We start with the antibody as it first sits on its target, an ATP-cone domain-containing protein from an Oscillospiraceae bacterium. ATP-cone domains are best known as small regulatory modules that bind nucleotides.

The target, as modelled here: MRIIKRSGQNEKFSLNKLRLSVTYASDRSGKPLNKGDLDVVVSEIMQIIGNRDSIKSVHIKMITAGVLYVLGFREISKQYSDFKV

The starting design is an antibody Fv, a heavy and a light variable domain, numbered straight along each chain: VH: DVQLQESGPSLVKPSQTLSLTCSVTGDSRTSYAWSWIRKFPGNRLEYMGYVTSSGSTFYNPSLKSRISITRDTSKNQYYLDLNSVTTEDTATYYCANGSLNYWGQGTLVTVSA VL: DIVLTQSPATLSVTPGNSVSLSCRASQSVDFALHWYQQKSHESPRLLIKFAGFSVSGIPSRFSGSGSGTDFTLSINSVETEDFGMYFCQQTHDKSYTFGGGTKLEIK

Predicted structure:
């Protein structure tokens, strides 16, 4: 799967990069996710994304922030959203 | 793919507890949150709450004093208990995953004297 | 609670024509707005997450747009299998409110 950046550039999707971006926001929140909750968050994101050839980076960001919010990790969702500001 | 099936009584008397089971089958190797949703007569939907595999819960504030959602991970089953029901709790009850992209078929529960 | 108002309540359309369904929130929900379809005797089906993201397996004729308080579900070239109820849902606050629905029916 390819990620389409705002610049128009492509990069290969990496599950590890997704996990690291969530972990970074989690660590900034003061109440870090444990591995079990991180696995749930990542699993829910991947269920929404499904199988597709490409996805825009803005959509991955919106989905990740939204999943964190819905699952009750609201400070982590805020930290994740603020990361690119 | 994941399959969900609701089970429990179709008729409950007022003031009793409504108890339902969601049985999950298929590929469940990934961890999920498991949700309950209900549809009232007249097509109004209400999100009730969820439980995660780790036991964390979230309840709709409108139900928080009456609702309990629990799990038995060894049976891959998830339970809804709604206390002190009235006729206004008559609805079709659905279980679903946290993303709401897998739903059970629904079970109609009627609350009547 | 955040109230979601869907309009119209009923929308009659001839297959092949395009339609738009409206969902308006009583206060901003940012992008935390989702769309579901429910046909008679079926469970709800997730179509759109987070305002504009079509989930896997949803026909390309379905699309979503909007942010904040005003959201639209568009169906290009309606097919006979598209008739049924359409609901929006917000997850911005902890009530996770659904809209009252729009019935899409054959003209």

Every pose here, and every shift in binding, comes from computation; nothing was measured at the bench.

In the starting model, the antibody lies across a mostly helical face of the target. The light chain brings the grease: Phe50 and Phe53 rest among the target's Ile48, Ile55, His59, Ile63 and Gly66, while Phe31 leans on the target's Met62. The heavy chain is more polar. Its Tyr32 hydrogen-bonds to the target's Gln47, its Ser54 to Asp37 and its Ser99 to Glu44, and its Tyr50 reaches the backbone of Leu71. This design is our first template. In each round, substitutions go into the current template, and only a design predicted to be better replaces it.

Round one makes two substitutions: isoleucine in place of heavy Tyr32, and isoleucine in place of light Phe31. The tyrosine hydrogen-bonds to the target's Gln47 and packs against it; the phenylalanine covers the target's Met62. Compared with the template, the pair is predicted to enhance affinity for the target, and by a large margin, so it becomes the new template. The binder settles into a shifted pose. Heavy Ile32 now nestles among the target's Asp37, Val40, Leu71 and Phe73, and light Ile31 touches His59 as well as Met62. Heavy Ala33 gains contact with the target's Leu71, and heavy Tyr50 trades its Leu71 contacts for Gly72 and a hydrogen bond to Arg74. A likely reason is that isoleucine suits the mainly nonpolar surroundings at heavy 32, though the two changes came together and can't be credited separately.

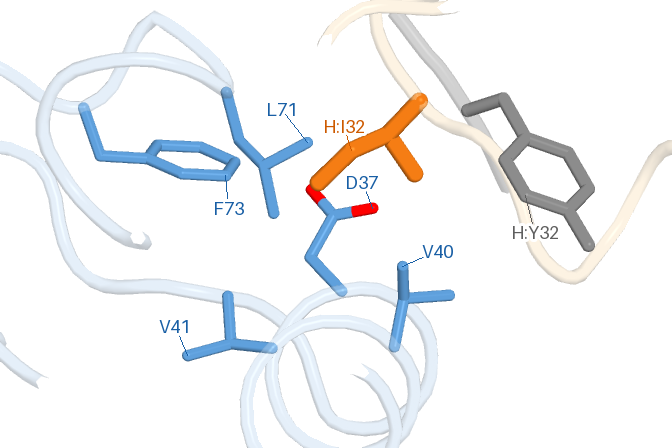
Isoleucine in place of heavy Tyr32, with the old side chain in gray, the new one in orange and the target's Asp37, Val40, Val41, Leu71 and Phe73 in blue. Here and below, any dashes link polar atoms that lie close in one sampled model; the text counts only contacts that most of the models share.

Round two puts proline in place of light Phe50. In the template, that phenylalanine sits on the target's Ile48, Ile63, Gly66 and Val67. Set against the template, the proline variant is predicted to be a much weaker binder of the target, and the template stays. The model no longer settles on a trustworthy pose, so there are no new contacts to read. Proline has no aromatic ring, and the probable cost is the broad nonpolar surface that phenylalanine lays over this patch.

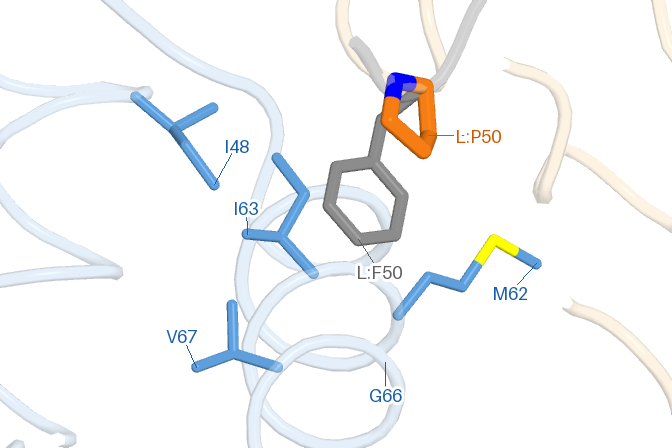
Proline in place of light Phe50, near the target's Ile48, Met62, Ile63, Gly66 and Val67.

Round three is arginine in place of light Tyr96. The tyrosine packs on the target's Tyr69 and hydrogen-bonds to Arg74. As far as binding the target goes, the substitution is predicted to be neutral, and the template is kept. The arginine side chain hydrogen-bonds to the backbone of the target's Tyr69 and Val70 and packs on Val70. Elsewhere, heavy Tyr50 and Phe58 lose their packing on Arg74, and light Asp30 loses Met62. Perhaps the new hydrogen bonds roughly pay for those losses.

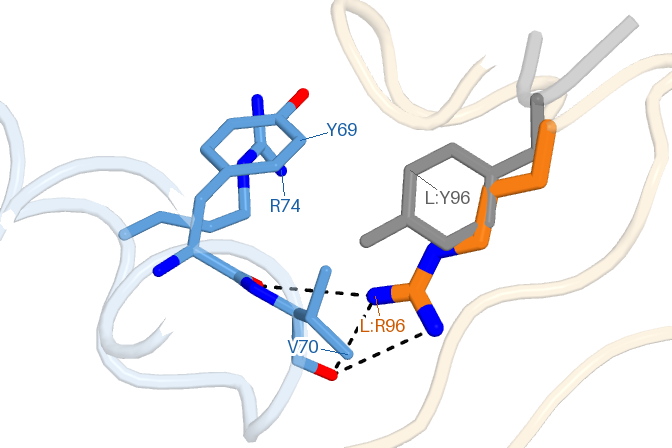
Arginine in place of light Tyr96, with the target's Tyr69, Val70 and Arg74.

Round four stays on the heavy chain with three substitutions: lysine in place of Tyr50, tryptophan in place of Thr52, and valine in place of Phe58. Tyr50 packs on the target's Gly72 and Arg74 and hydrogen-bonds to Arg74. Thr52 only grazes Leu71 and Gly72, and Phe58 lies against Arg74. The log line for this variant reads: binder likely looser than the template, by a wide predicted margin. The template stands. No reliable pose comes back. One plausible factor is charge, since lysine brings a positive group close to the target's positive Arg74, but the three changes can't be pulled apart.

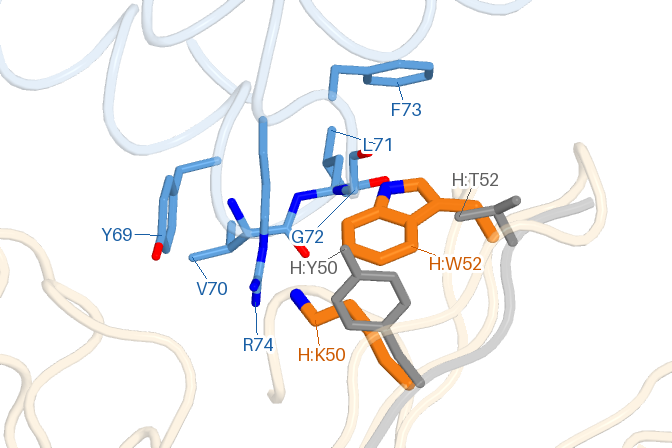
Lysine in place of heavy Tyr50 and tryptophan in place of heavy Thr52, near the target's Tyr69, Val70, Leu71, Gly72, Phe73 and Arg74.

Round five also has three: glutamate in place of heavy Ser31, arginine in place of light Lys49, and aspartate in place of light Phe53. The serine is only lightly in touch with the target's Val40, and the lysine packs on Ile48. The phenylalanine is the busy one, in contact with the target's Ile48, Ile49, Arg52, Ile55, His59 and Ile63. We evaluate the triple variant, and this binder is predicted to bind far more weakly than the template, which therefore remains. Again the model gives no pose worth trusting. Aspartate puts a negative charge where a ring had been resting among isoleucines, which is the likeliest trouble, though the other two changes may contribute.

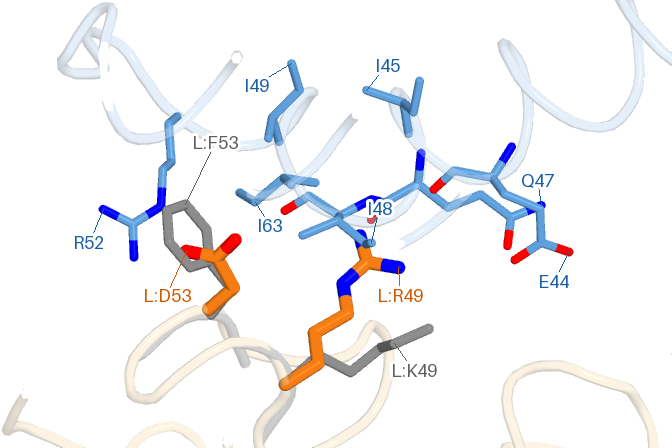
Aspartate in place of light Phe53 and arginine in place of light Lys49, with the target's Glu44, Ile45, Gln47, Ile48, Ile49, Arg52 and Ile63.

Round six is a single substitution, isoleucine in place of heavy Gly98. The glycine has just a faint contact with the target's Val70. Carrying isoleucine here, the binder is predicted to attach to the target much less firmly, and we keep the template. Yet the isoleucine does find partners, packing on the target's Val70 and Leu71. Meanwhile heavy Ala33 loses Leu71, and light Phe53 loses Ile49. It may be that the added bulk pushes better-placed neighbors aside.

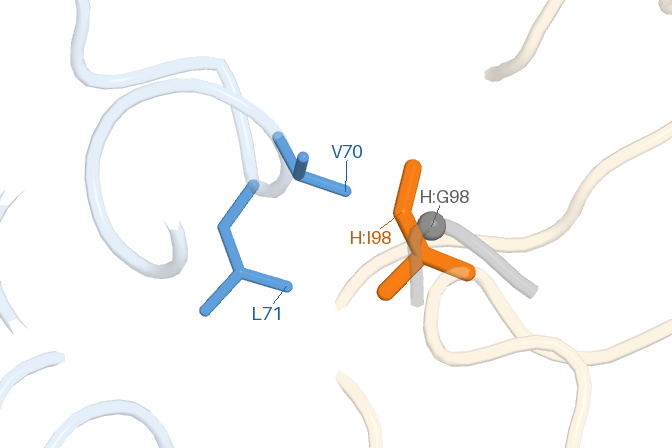
Isoleucine in place of heavy Gly98, beside the target's Val70 and Leu71.

Round seven puts methionine in place of light Gly52. The glycine's backbone hydrogen-bonds to the target's Arg52, and with no side chain it offers little else. Compared with the template, methionine is predicted to enhance affinity for the target, a plain gain, and this design becomes the template. The backbone hydrogen bond survives, and the new side chain packs on the target's His59. That extra nonpolar contact is the probable reason.

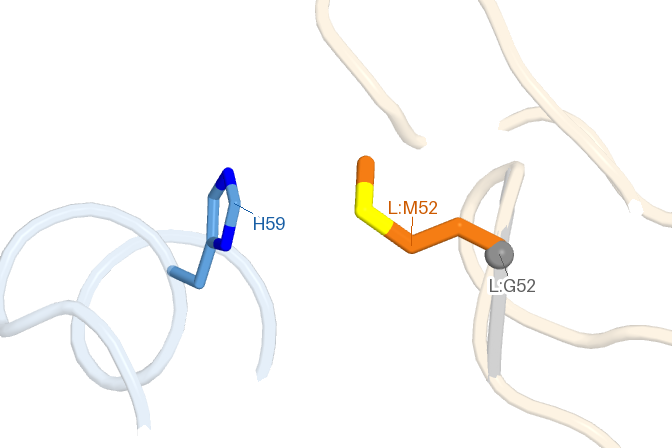
Methionine in place of light Gly52, with the target's His59.

Round eight combines leucine in place of heavy Ile32, tyrosine in place of light Asp30, and isoleucine in place of light Tyr96. Heavy Ile32 touches the target's Asp37, Val40, Leu71 and Phe73; light Asp30 touches Met62. Light Tyr96 packs on the target's Tyr69 and Val70 and hydrogen-bonds to the Tyr69 backbone and to Arg74. The triple variant, set against the template, is predicted to be a weaker binder of the target, so the template holds. Leucine keeps all four of the old contacts and tyrosine keeps Met62, but Ile96 finds no steady partner. Isoleucine cannot make the side-chain hydrogen bonds that tyrosine made, which may explain part of the drop; the set doesn't isolate it.

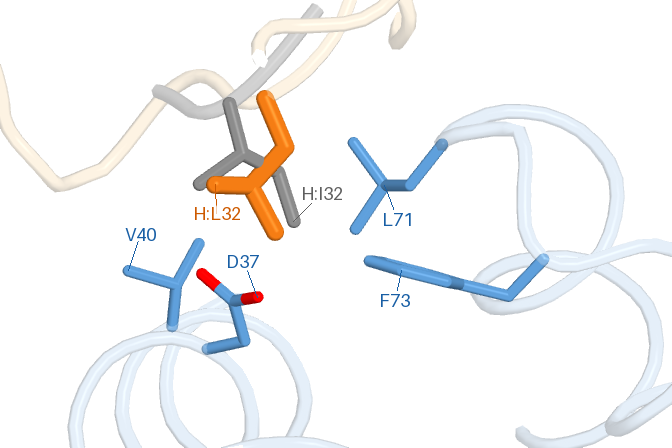
Leucine in place of heavy Ile32, with the target's Asp37, Val40, Leu71 and Phe73.

Round nine brings tyrosine in place of heavy Phe58, leucine in place of light Ile31, and arginine in place of light Met52. The phenylalanine packs on the target's Arg74, the isoleucine on His59 and Met62, and the methionine on His59, with its backbone bonded to the target's Arg52. As far as binding the target goes, this combination is predicted to be strongly detrimental, and the template is unchanged. The pose shifts, and none of the three new residues holds a steady contact. Placing an arginine near the target's own Arg52 sets like charges close together, a possible cause, but not one this round can separate from the rest.

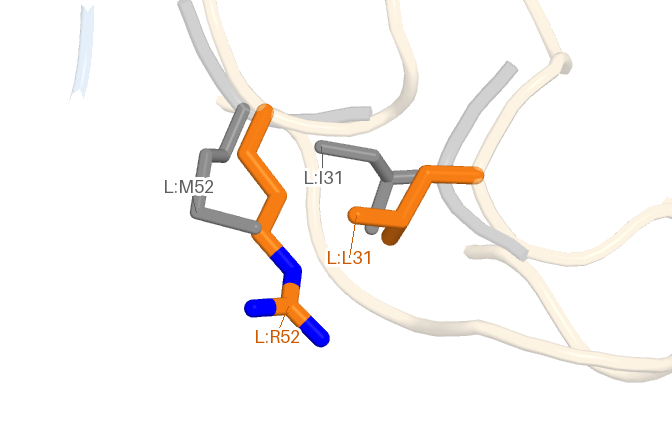
Leucine in place of light Ile31 and arginine in place of light Met52, with no target residue close enough to be drawn.

Round ten is glutamine in place of light His92, a residue with only a marginal contact to the target's Tyr69. The log line here: binder likely on par with the template, as predicted. The template carries on. Glutamine makes the same marginal contact, and a position that touches so little probably has little to lose.

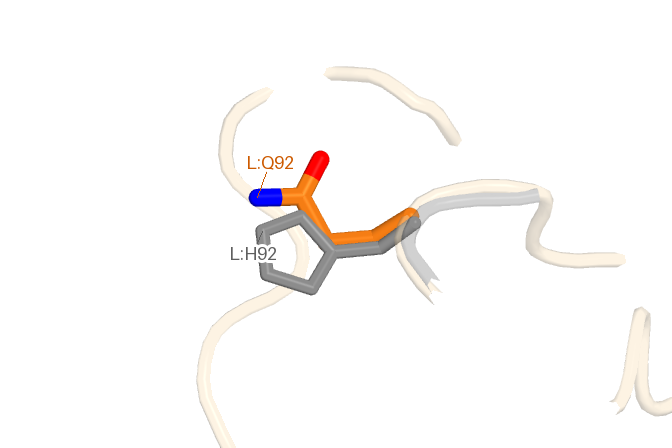
Glutamine in place of light His92, with no target residue close enough to be drawn.

Round eleven pairs glutamine in place of light Met52 with tryptophan in place of light Phe53. The methionine packs on the target's His59 and keeps its backbone bond to Arg52; the phenylalanine packs on Ile48, Arg52, Ile55 and Ile63. We evaluate the pair, and this binder is predicted to bind far more weakly than the template, which stays. Glutamine keeps the backbone bond but drops His59. Tryptophan keeps all of phenylalanine's partners and adds His59, while light Asp30 lets go of Met62. These contacts don't account for so large a fall.

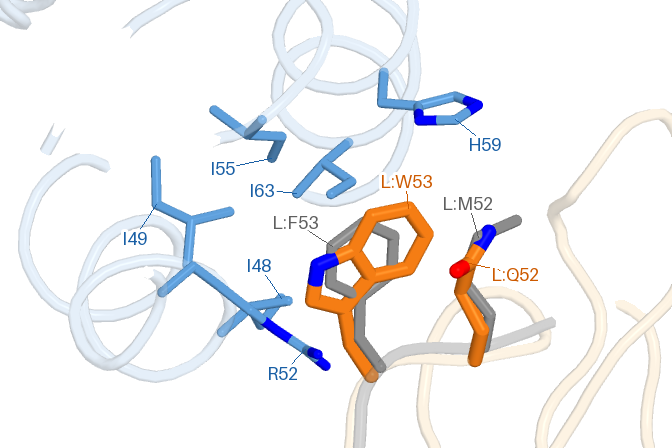
Tryptophan in place of light Phe53 and glutamine in place of light Met52, near the target's Ile48, Ile49, Arg52, Ile55, His59 and Ile63.

Round twelve has serine in place of heavy Ile32, lysine in place of light Met52, and tyrosine in place of light Phe53. The three old residues make the contacts we have just met: heavy Ile32 with the target's Asp37, Val40, Leu71 and Phe73, Met52 with Arg52 and His59, and Phe53 with the isoleucines and Arg52. Carrying all three substitutions, the binder is predicted to attach to the target much less firmly, and the template remains. Serine merely brushes Val40 and Glu44, lysine has no lasting contact, and tyrosine is left with His59 alone. Small, polar serine is a poor replacement for isoleucine's nonpolar surface, which likely accounts for some of the loss.

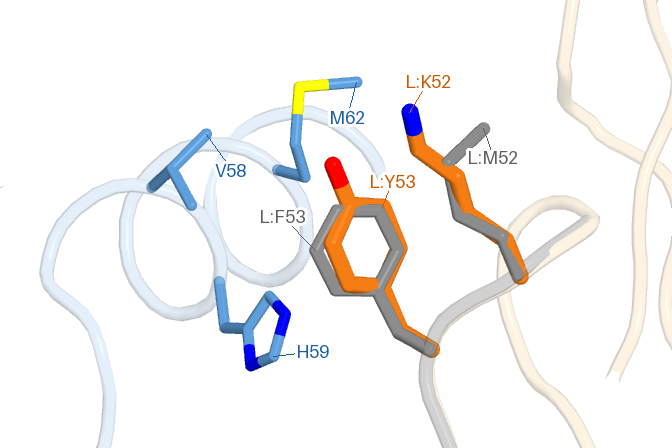
Tyrosine in place of light Phe53 and lysine in place of light Met52, with the target's Val58, His59 and Met62.

Round thirteen makes two quiet-looking changes: valine in place of heavy Thr30, which lightly meets the target's Val40 and Glu44, and asparagine in place of light His92, at the edge of Tyr69. Compared with the template, the pair is predicted to reduce affinity for the target, a plain loss, and the template is retained. Both new residues make the same slight contacts as the old ones, so the model offers no visible explanation.

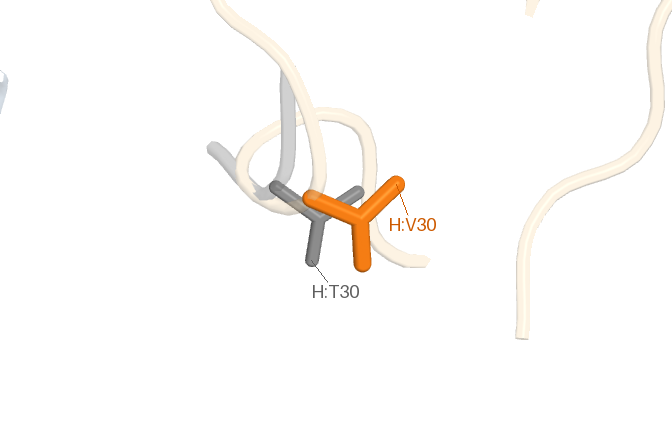
Valine in place of heavy Thr30, with no target residue close enough to be drawn.

Round fourteen is methionine in place of heavy Phe58, tyrosine in place of light Phe50, and histidine in place of light Phe53. Phe58 packs on the target's Arg74, Phe50 on Ile48, Ile63, Gly66 and Val67, and Phe53 on Ile48, Arg52, Ile55 and Ile63. This variant, set against the template, is predicted to be a much weaker binder of the target, and the template stays in place. No dependable pose emerges. Tyrosine and histidine are both more polar than phenylalanine, which may sit badly against so many nonpolar side chains.

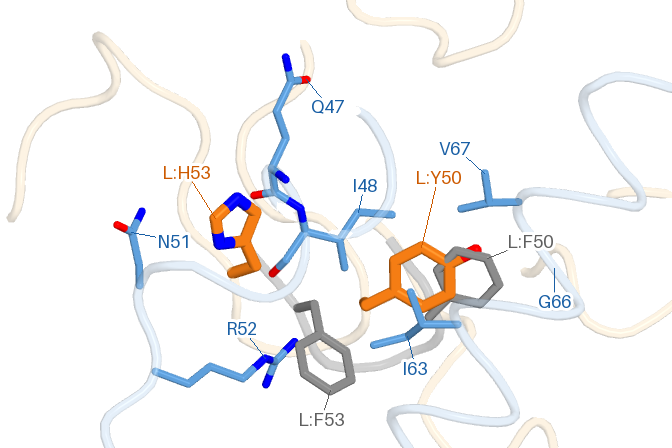
Histidine in place of light Phe53 and tyrosine in place of light Phe50, near the target's Gln47, Ile48, Asn51, Arg52, Ile63, Gly66 and Val67.

Round fifteen changes three light-chain residues: glutamine in place of Asp30, serine in place of Asp93, and leucine in place of Lys94. Asp30 packs on the target's Met62, Asp93 scarcely meets Tyr69, and Lys94 makes a backbone hydrogen bond to Tyr69. As far as binding the target goes, the trio is predicted to be beneficial, a plain improvement, and it becomes the template. Glutamine keeps Met62 and serine keeps its slight contact. Leucine holds the backbone bond and adds packing on the target's Tyr69 and Arg74. Some contacts go: heavy Phe58 with Arg74, light Phe50 with Val67, and light Tyr96's hydrogen bond to Arg74. Leucine's added nonpolar contact may be what tips the balance, but the three arrived together.

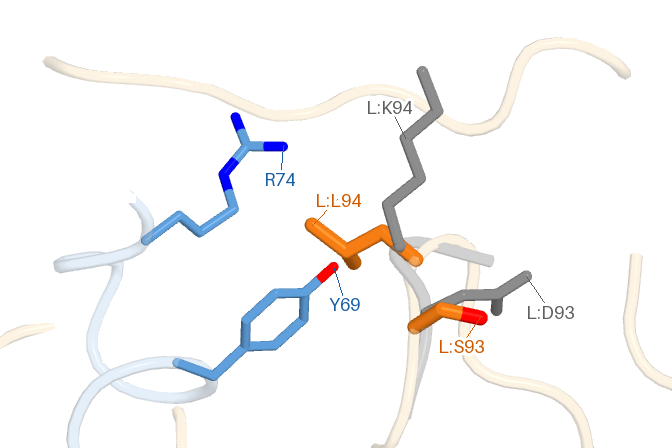
Leucine in place of light Lys94 and serine in place of light Asp93, with the target's Tyr69 and Arg74.

That template is the best design of the series, predicted to bind far better than the starting antibody, with a confidently modelled interface: VH: DVQLQESGPSLVKPSQTLSLTCSVTGDSRTSIAWSWIRKFPGNRLEYMGYVTSSGSTFYNPSLKSRISITRDTSKNQYYLDLNSVTTEDTATYYCANGSLNYWGQGTLVTVSA VL: DIVLTQSPATLSVTPGNSVSLSCRASQSVQIALHWYQQKSHESPRLLIKFAMFSVSGIPSRFSGSGSGTDFTLSINSVETEDFGMYFCQQTHSLSYTFGGGTKLEIK

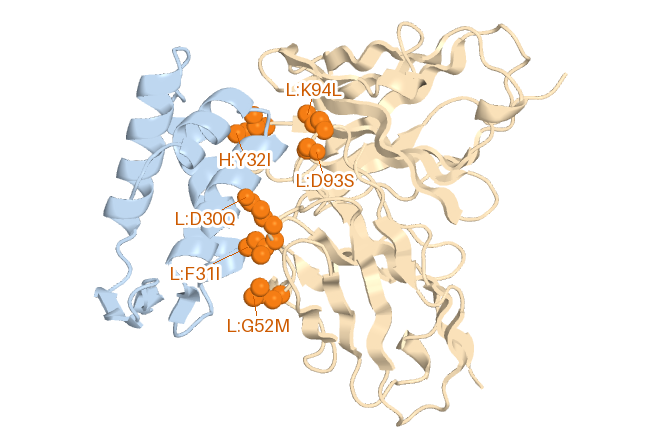
The whole final complex, with the target in pale blue, the binder in pale orange and the side chains that differ from the start as orange spheres.

So what does this target want from a binder? Above all, the predictions favor nonpolar side chains on its helical face. Light Phe50 and Phe53 carry much of that contact. Proline at 50 fails on its own; at 53, aspartate, tryptophan, tyrosine and histidine all appear only in losing combinations, so phenylalanine is the safe choice rather than a proven requirement.

At heavy 32, isoleucine fits among Asp37, Val40, Leu71 and Phe73. Leucine makes the same contacts but was tested only in a weaker set, and serine gives most of them up. At light 31, isoleucine reaches His59 and Met62.

Light 52 favors methionine over glycine, and the glutamine, arginine and lysine variants all sit in losing sets. Leucine at light 94 looks useful, with its share of the credit unsettled. Heavy Tyr50 is worth keeping for Gly72 and Arg74, and heavy Ser99 still hydrogen-bonds to Glu44, though it was never varied.

There is some freedom at light 96, where arginine matches tyrosine, and at light 92, where glutamine matches histidine. What the predictions advise against is bulk at heavy Gly98 and, more tentatively, charge where the light chain meets the isoleucines.